# Side-chain substitutions in a minibinder against a nematode glutathione transferase

Target, glutathione transferase from Panagrellus redivivus: MSRYTLNYFDFRGRGEPIRLLFKYAGVEFKDVRIQLADWRKIKPTTPTGKLPYLEVDGKILAESGAILRYLARQFKLNGDNELETAYADSTLETYRDFQANMNPYFRAYAGFSKGNVEQLYKDVYIPNRDTAFNHLGAVLAKSKSGFVVDSGVTYADIFIAEHITTLLSLDPSFEKTLPQFVDYQKKVFALTQIKDYIASRKVSKL

Starting design, a 79-residue minibinder: GKEILTFKEIEKMFEDNPDGIADVYALIKNDPEAVIELIKNADKEELKALKRIFKFFKENFPGVDTEKFKKVEKALEKA

The two are predicted to dock like this:
């Protein structure tokens, strides 16, 4: 019986970075994939009415950010010292701010708001994208490892590389404008620990 | 319920819960008539947004194109 059970929908979303941490670590987990058709029945059984949540030896941990930090510590994917841990956390939180700030564009794109999709792409998404990737670029330029911290790959790299998959799906200009970050993603996805999973996983736009 | 579903409630489902995609799908599946009524009462911009929702589901989630989904989609095409 697996120590870990991840509960999330059957797509990448906020679950896939967590799945990637398990795959990187070579740690067994039960990957429970909840179908959209079942959500009405499942939602009231969840801790917060939301996914993901992780079961650890029968105990419940909610919130994807908390789950990521917990697993990063368990799997030693949080840098080699306290300051590197802080830098990985800082880079992750700065990137998550971008995800929040682009949300008006995503809502309109997906139809969950009345907003003008083309205008929000230009006025909201692009400036926030460029700010986020200018920051990531500066972080990577200072690093000796090609990852966020000098000691090597952390959960922040895996998280960001995974989200670039979604940006490549949603942003027609991303690869042409920001090819160095496609290269960064490829470097992360080429890591021996996860490359076979990446090559074999179900293709999904989200 | 006597309250009519509005597009503002759709917007709120996503804002209150990042998994609002699943909530909106559950609404279409379990209460298609409420969504049809929403479509009948929607303004021009809301109809555009609703069309994007249905396109988004078809493009991103295999197996969502059920009898109930098609019923609501046909109502949307007529609007």
């Amino acid at each position: 019986m697996s120590r870990y059970t991840l509960n999330y929908f059957d797509f990448r979303g906020r679950g896939e970075p967590i799945r990637l941490l398990f795959k990187y670590a070579g740690v067994e987990f039960k990957d429970v994939r909840i179908q959209l058709a079942d959500w009405r029945k499942i939602k009231p059984t969840t801790p917060t009415g939301k996914l993901p949540y992780l079961e650890v030896d029968g105990k419940i941990l909610a919130e994807s950010g908390a789950i990521l930090r917990y697993l990063a510590r368990q799997f030693k994917l949080n840098g080699d010292n306290e300051l590197e841990t802080a830098y990985a956390d800082s880079t992750l939180e700065t990137y998550r701010d971008f995800q929040a700030n682009m949300n008006p564009y995503f809502r309109a794109y997906a139809g969950f708001s009345k907003g003008n999709v083309e205008q929000l792409y230009k006025d909201v998404y692009i400036p926030n994208r460029d700010t986020a990737f200018n920051h990531l670029g500066a972080v990577l330029a200072k690093s000796k490892s090609g990852f966020v911290v000098d000691s090597g790959v952390t959960y922040a790299d895996i998280f960001i590389a995974e989200h670039i998959t979604t940006l490549l799906s949603l942003d027609p200009s991303f690869e042409k404008t920001l090819p160095q970050f496609v290269d960064y993603q490829k470097k992360v996805f080429a890591l021996t620990q996860i490359k076979d999973y990446i090559a074999s996983r179900k293709v999904s736009k989200l | 319920g006597k309250e009519i579903l509005t597009f503002k409630e759709i917007e709120k489902m996503f804002e209150d819960n990042p998994d609002g995609i699943a909530d909106v799908y559950a609404l279409i599946k379990n209460d298609p008539e409420a969504v049809i009524e929403l479509i009948k009462n929607a303004d021009k911009e809301e109809l555009k947004a609703l069309k994007r929702i249905f396109k988004f589901f078809k493009e991103n989630f295999p197996g969502v194109d059920t009898e109930k989904f098609k019923k609501v989609e046909k109502a949307l095409e007529k609007a």

The site on the target combined aromatic and aliphatic surfaces (F9, F11, L36, W39, F106), basic side chains (R14, R40, K43, K50), a loop running from G111 to G115, and the C-terminal K205 and L206. The binder met it with helices 1, 2 and 4 and adjoining loops. All structures and outcomes here were computed, and none was measured. Each candidate was made from the best design so far, the working design, and compared with it.

## A22H

The A22H candidate was a far poorer predicted binder. In helix 2, alanine had rested against target F9 and W39, and histidine also reached target F11 and L36. The ring was probably too large or polar for this hydrophobic recess.

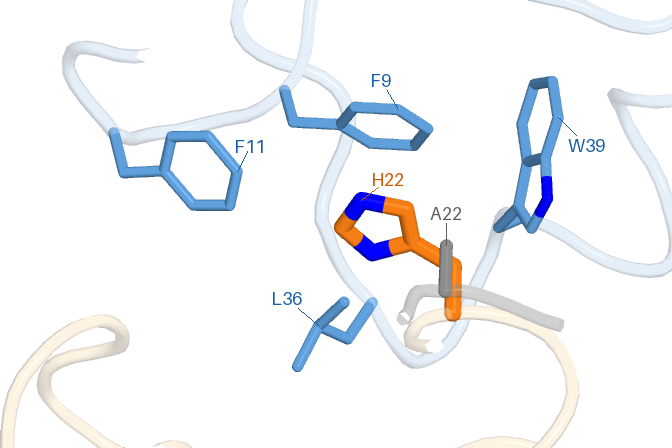
A22H beside target F9, F11, L36 and W39, with the old side chain gray, the new one orange and target residues blue. Here and below, any dashes link polar atoms that lie close in one sampled model; the text follows the consensus of the predictions, so the two can differ.

## Y25F + A49E + N60L

Together, these substitutions ranked far lower. Binder Y25 had touched target L36 and A37, A49 had lain against target G111, and N60 had met target K205 and L206. The candidate could not be placed reliably on the target, so no new contacts were available to explain the loss.

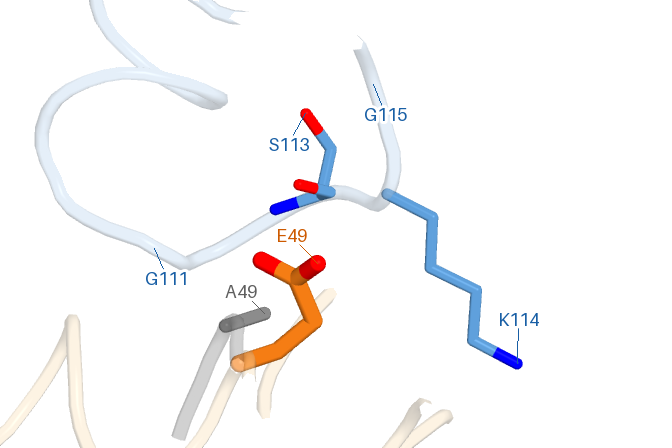
A49E with target G111, S113, K114 and G115.

## E46L + V64M

E46L + V64M was predicted to impair binding severely. Leucine gave up the salt bridge from helix 4 to target K114, and methionine lost valine's faint contact with target L36. Binder A49 and R52 also lost contacts with the target's G111–G115 loop, suggesting a loosened helix, though neither substitution was isolated.

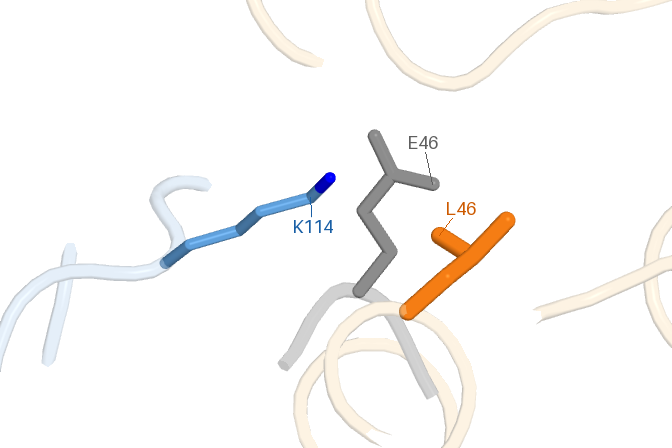
E46L with target K114.

## A22N

With A22N, the design was expected to be a much weaker binder. Asparagine kept target F9 and W39 and added L36. Like histidine, it brought extra volume and polar atoms among hydrophobic groups, which plausibly outweighed the added contact.

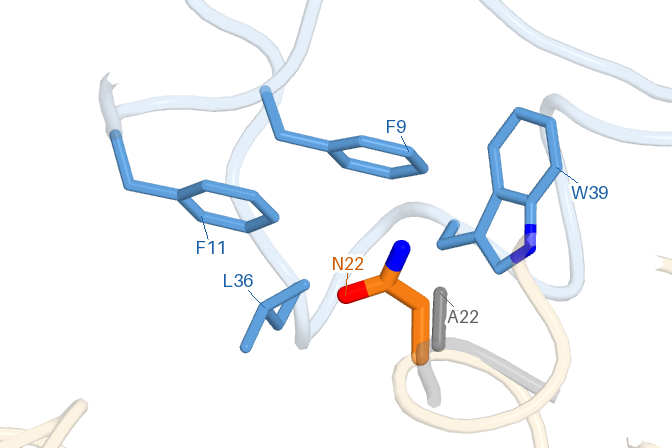
A22N amid target F9, F11, L36 and W39.

## E11Y + P18E + R52H

This combination ranked far below the working design. Binder Y11 extended beyond target S113 to F112 and K114, and binder E18 formed a salt bridge where proline had simply touched target R14. At binder position 52, histidine traded arginine's hydrogen bonds to the target A108 and S113 backbone for one to Y109. Binder F7 also lost target S113 and K114, so the gains may have come at the cost of the hold on that loop.

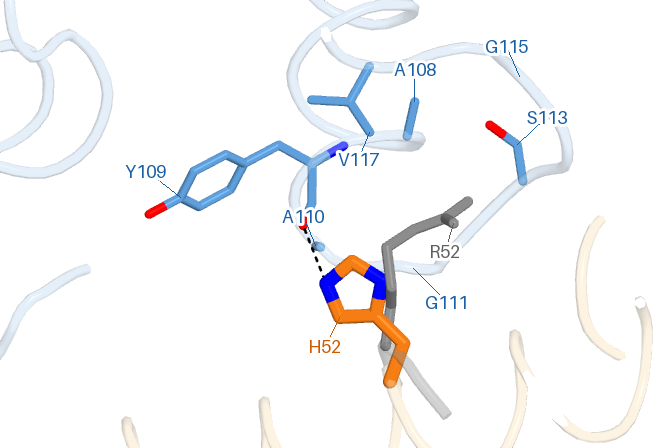
R52H with target A108 to G111, S113, G115 and V117.

## N30E

N30E left predicted binding essentially unchanged and was not kept. Glutamate turned a simple contact between helix 2 and target R40 into a salt bridge, whose attraction may have been offset by the cost of displacing water.

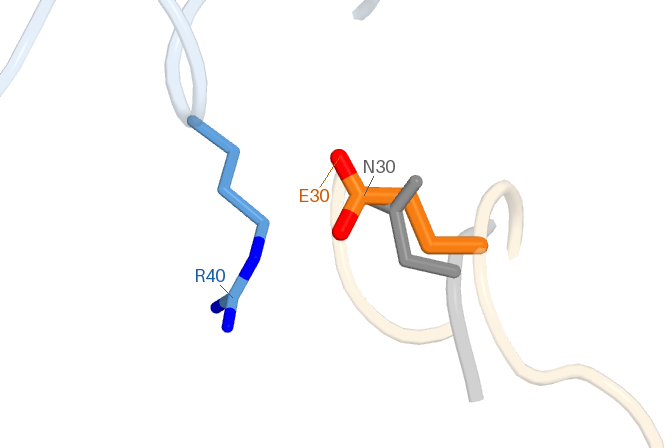
N30E with target R40.

## F14Y + K29Q

The F14Y + K29Q candidate was a better predicted binder and became the working design. In helix 1, tyrosine preserved phenylalanine's contacts with target F106, R107 and F112 while adding a hydrogen bond to target N103. Glutamine only grazed target A37, which lysine had contacted, and removed a positive charge near a basic surface. Either substitution could have been responsible.

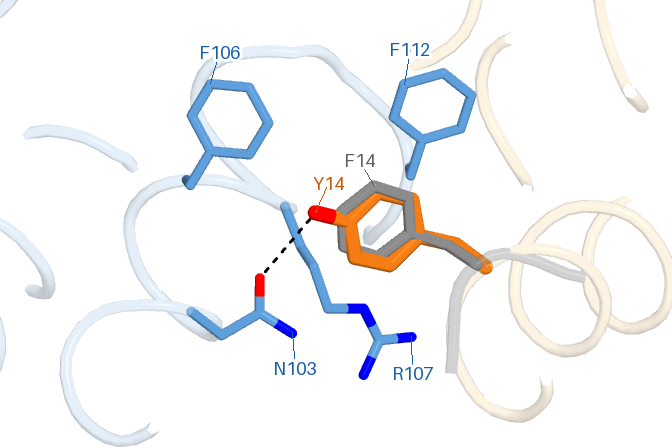
F14Y among target N103, F106, R107 and F112.

## E11Q

E11Q was predicted to impair binding. The helix 1 residue had touched target S113 and made a backbone hydrogen bond to R107, whereas glutamine bonded to the target F112 backbone. Binder Y14 lost its bond to target N103, and binder D19 its salt bridge to target R14, suggesting that the disturbance spread along the interface.

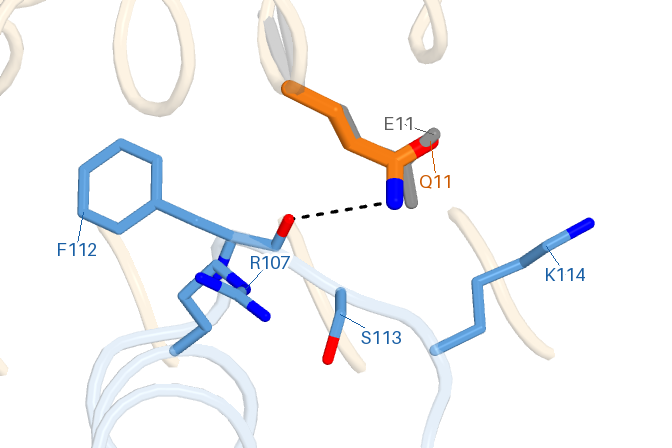
E11Q with target R107, F112, S113 and K114.

## I53L

I53L ranked higher and was carried forward. Both isomers in helix 4 lay against target G111 and F112, although a backbone hydrogen bond to target A110 disappeared. Binder F7 gained target F112 and binder N30 hydrogen-bonded to target R40, while binder Y14 lost its bond to target N103. These mixed changes left the cause open, but leucine's shape or greater helix propensity may have helped.

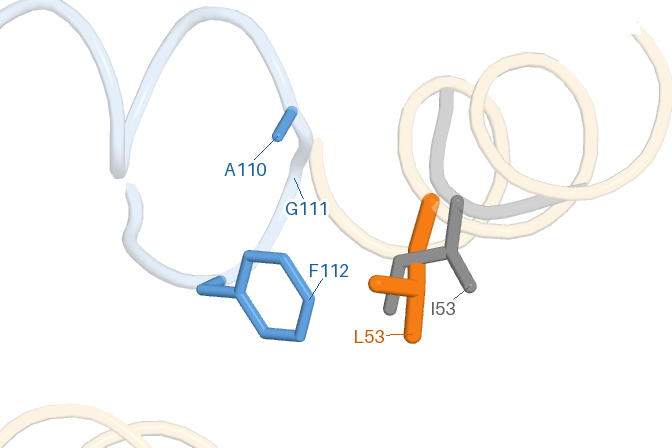
I53L against target A110, G111 and F112.

## A22R

A much weaker binder was expected from A22R. Arginine spread beyond alanine's partners, target F9 and W39, to F11 and L36, placing a long, charged chain in the recess. Histidine, asparagine and arginine all being larger and more polar than alanine, size and polarity could not be separated as causes.

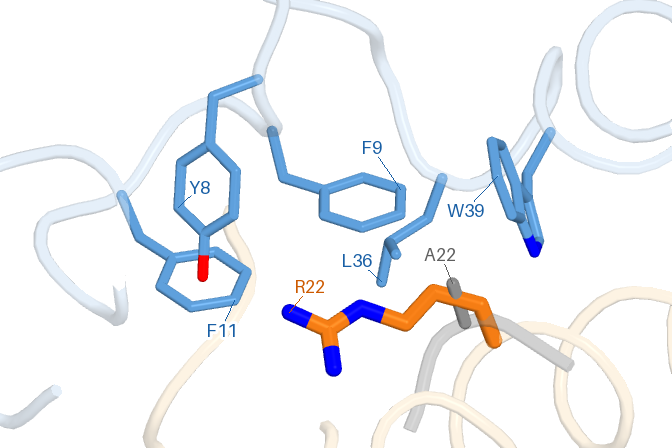
A22R with target Y8, F9, F11, L36 and W39.

## E11I + D19Y + E46K

These substitutions made a far poorer predicted binder. Binder I11 lost target S113, binder Y19 met target R14 in place of a marginal contact with L51, and binder K46 stayed against target K114, now like charge against like. Binder F7 lost target F112, S113 and K114. Removing these acidic groups plausibly suited the basic site poorly, although individual effects were unresolved.

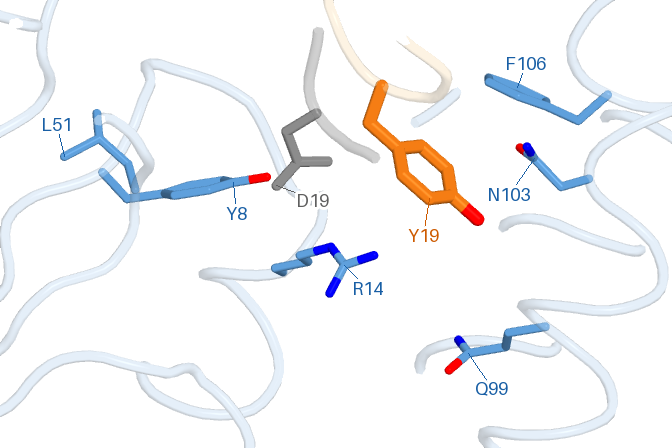
D19Y with target Y8, R14, L51, Q99, N103 and F106.

## A26D + F56E

The A26D + F56E candidate ranked lower. Binder D26 formed a salt bridge with target R40, which alanine had only brushed, and binder E56 formed one with target K205. However, helix 4 lost the phenylalanine contacts with target F106, F112 and L206. The ion pairs apparently could not replace that hydrophobic packing.

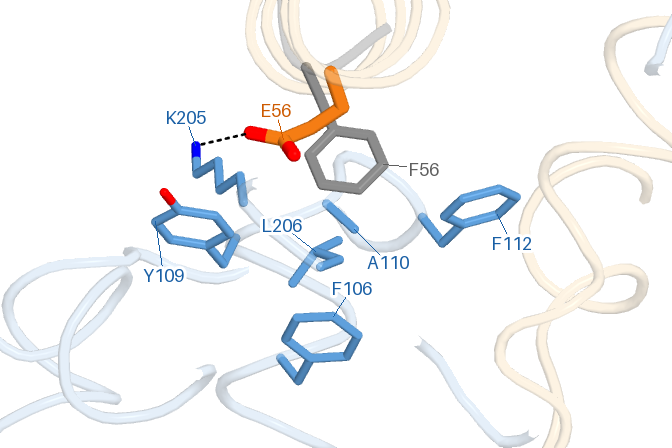
F56E with target F106, Y109, A110, F112, K205 and L206.

## E46I + N60G

E46I + N60G made no appreciable difference to predicted binding and was set aside. Isoleucine maintained the contact with target K114, while glycine reduced asparagine's contact with target K205 to a glancing one. Unless the effects cancelled, neither original side chain was essential here.

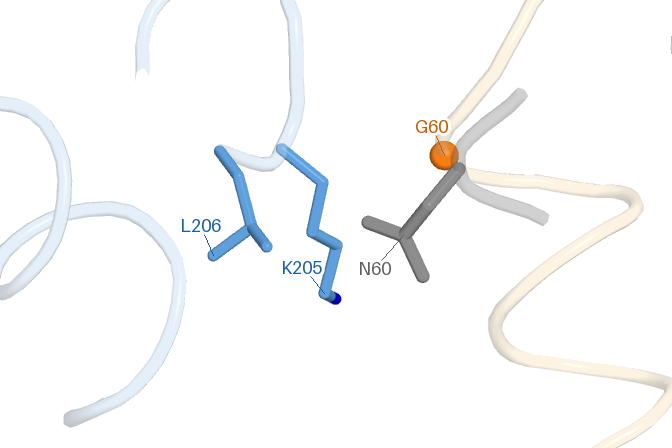
N60G with target K205 and L206.

## D19E + L53I

This pair was expected to be a weaker binder. In the loop before helix 2, glutamate reached target F9, W39 and K50 and hydrogen-bonded to the backbone of L51, which aspartate had scarcely met. Isoleucine kept target G111 and F112, but the binder F7 contact and N30 hydrogen bond gained with leucine vanished. Reversing the earlier substitution could account for the decline.

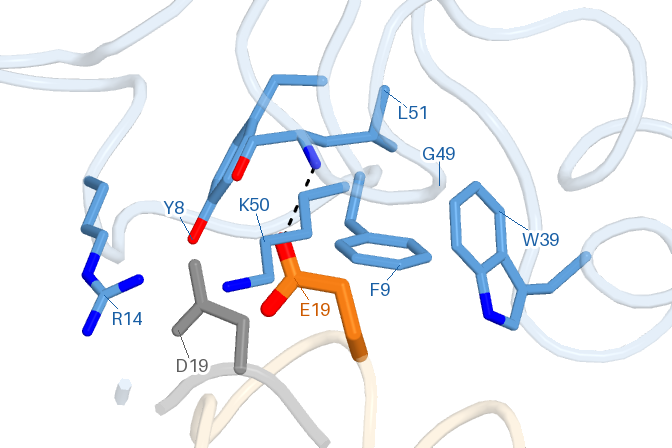
D19E with target Y8, F9, R14, W39 and G49 to L51.

## D19N

D19N ranked about level with the working design and was not adopted. Asparagine replaced a marginal contact with target L51 by a hydrogen bond to its backbone and contacts with target F9 and K50. The charge therefore seemed dispensable, though the added contacts brought no evident benefit.

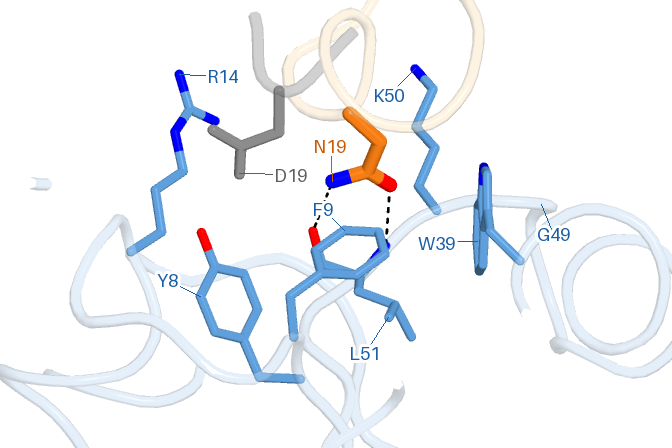
D19N with target Y8, F9, R14, W39 and G49 to L51.

## E46M

E46M gave a poorer predicted binder, even though binder Y14 regained its hydrogen bond to target N103. Methionine made only faint contact with target K114, as leucine had, whereas glutamate and isoleucine lay against it. Keeping that contact may have mattered more than the charge itself.

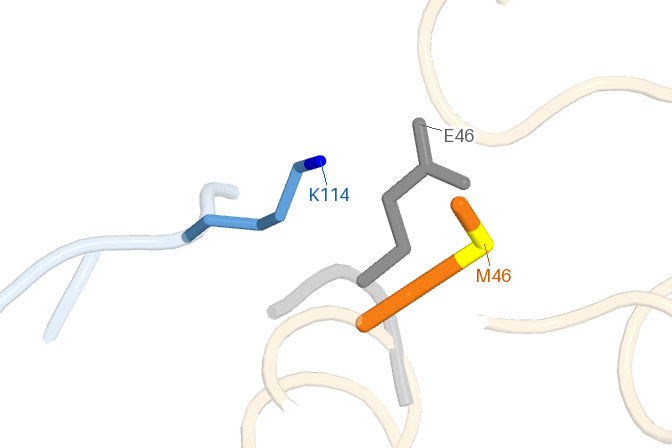
E46M with target K114.

## I4P + D19N + N30Q

I4P + D19N + N30Q was predicted to improve binding and became the working design. Binder position 4, in the N-terminal loop, had no stable target contact before or after. Binder N19 again bonded to the target L51 backbone, and binder Q30 stayed against target R40 without asparagine's hydrogen bond. Binder A26 gained target R40, and binder F57 and V64 gained target L36. Because D19N alone had been neutral, the gain probably required at least one of its companions.

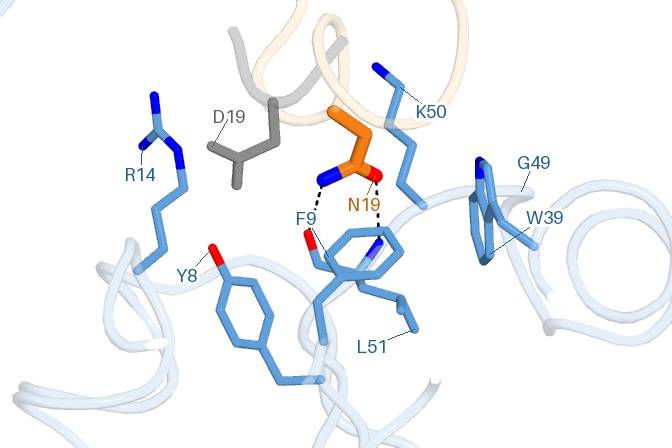
D19N with target Y8, F9, R14, W39 and G49 to L51.

## I10V + Y25W + F56K

The I10V + Y25W + F56K candidate ranked much lower. Binder V10 grazed target F112, where isoleucine had made no lasting contact, and binder W25 kept target L36 but lost A37. Binder K56 hydrogen-bonded to target Y109 but abandoned F106, F112 and L206. As with F56E, losing the aromatic ring was a likely but unisolated cause.

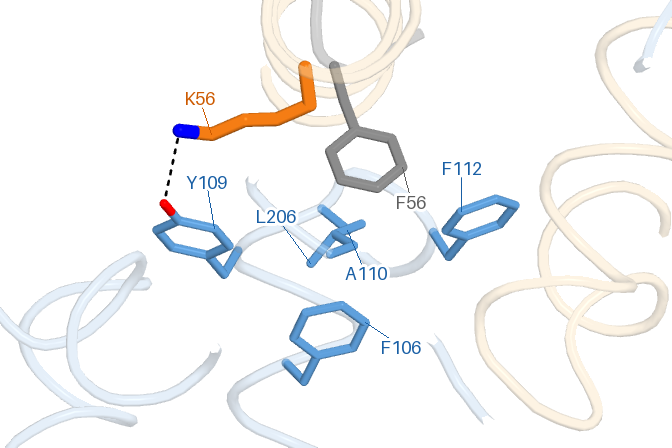
F56K with target F106, Y109, A110, F112 and L206.

## The resulting design

The best design carried I4P + F14Y + D19N + K29Q + N30Q + I53L. It ranked far above the starting design, and its interface was predicted with confidence.

Final sequence: GKEPLTFKEIEKMYEDNPNGIADVYALIQQDPEAVIELIKNADKEELKALKRLFKFFKENFPGVDTEKFKKVEKALEKA

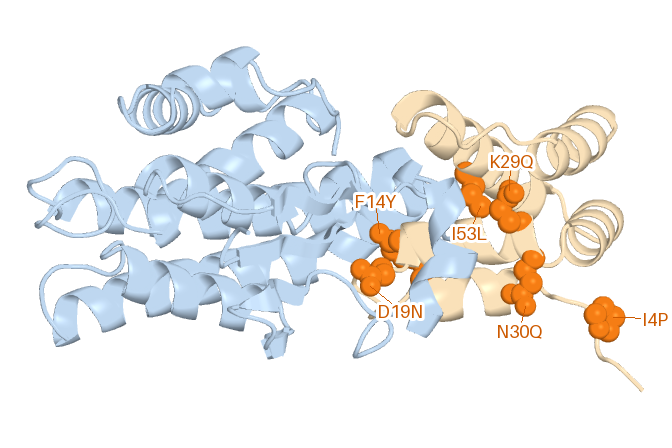
The final complex, with the target pale blue, the binder pale orange and side chains that differ from the start as orange spheres.

## What the target favored

The predictions favored hydrophobic cover for target F112, supplied by binder F7, Y14, I21, V24, L53, F56 and F57. Leucine was preferred to isoleucine at binder position 53, and the better designs kept aromatic rings at 14 and 56, both also against target F106. Target L36 was covered by binder Y25, F57, F61 and V64, while the recess at target F9 and W39 favored the small binder A22.

Polar contacts surrounded this core. Binder D23 engaged target W39 and K43, and binder R52 bonded to the target A108 and S113 backbone. Glutamate outranked glutamine at binder position 11 and methionine at 46, both beside target K114, while position 19 accepted aspartate or asparagine.

The predictions argued against larger polar residues at binder position 22, charged replacements for binder F56, and combinations that pulled binder F7 from the target loop. New salt bridges and extra contacts were not in themselves signs of stronger predicted binding.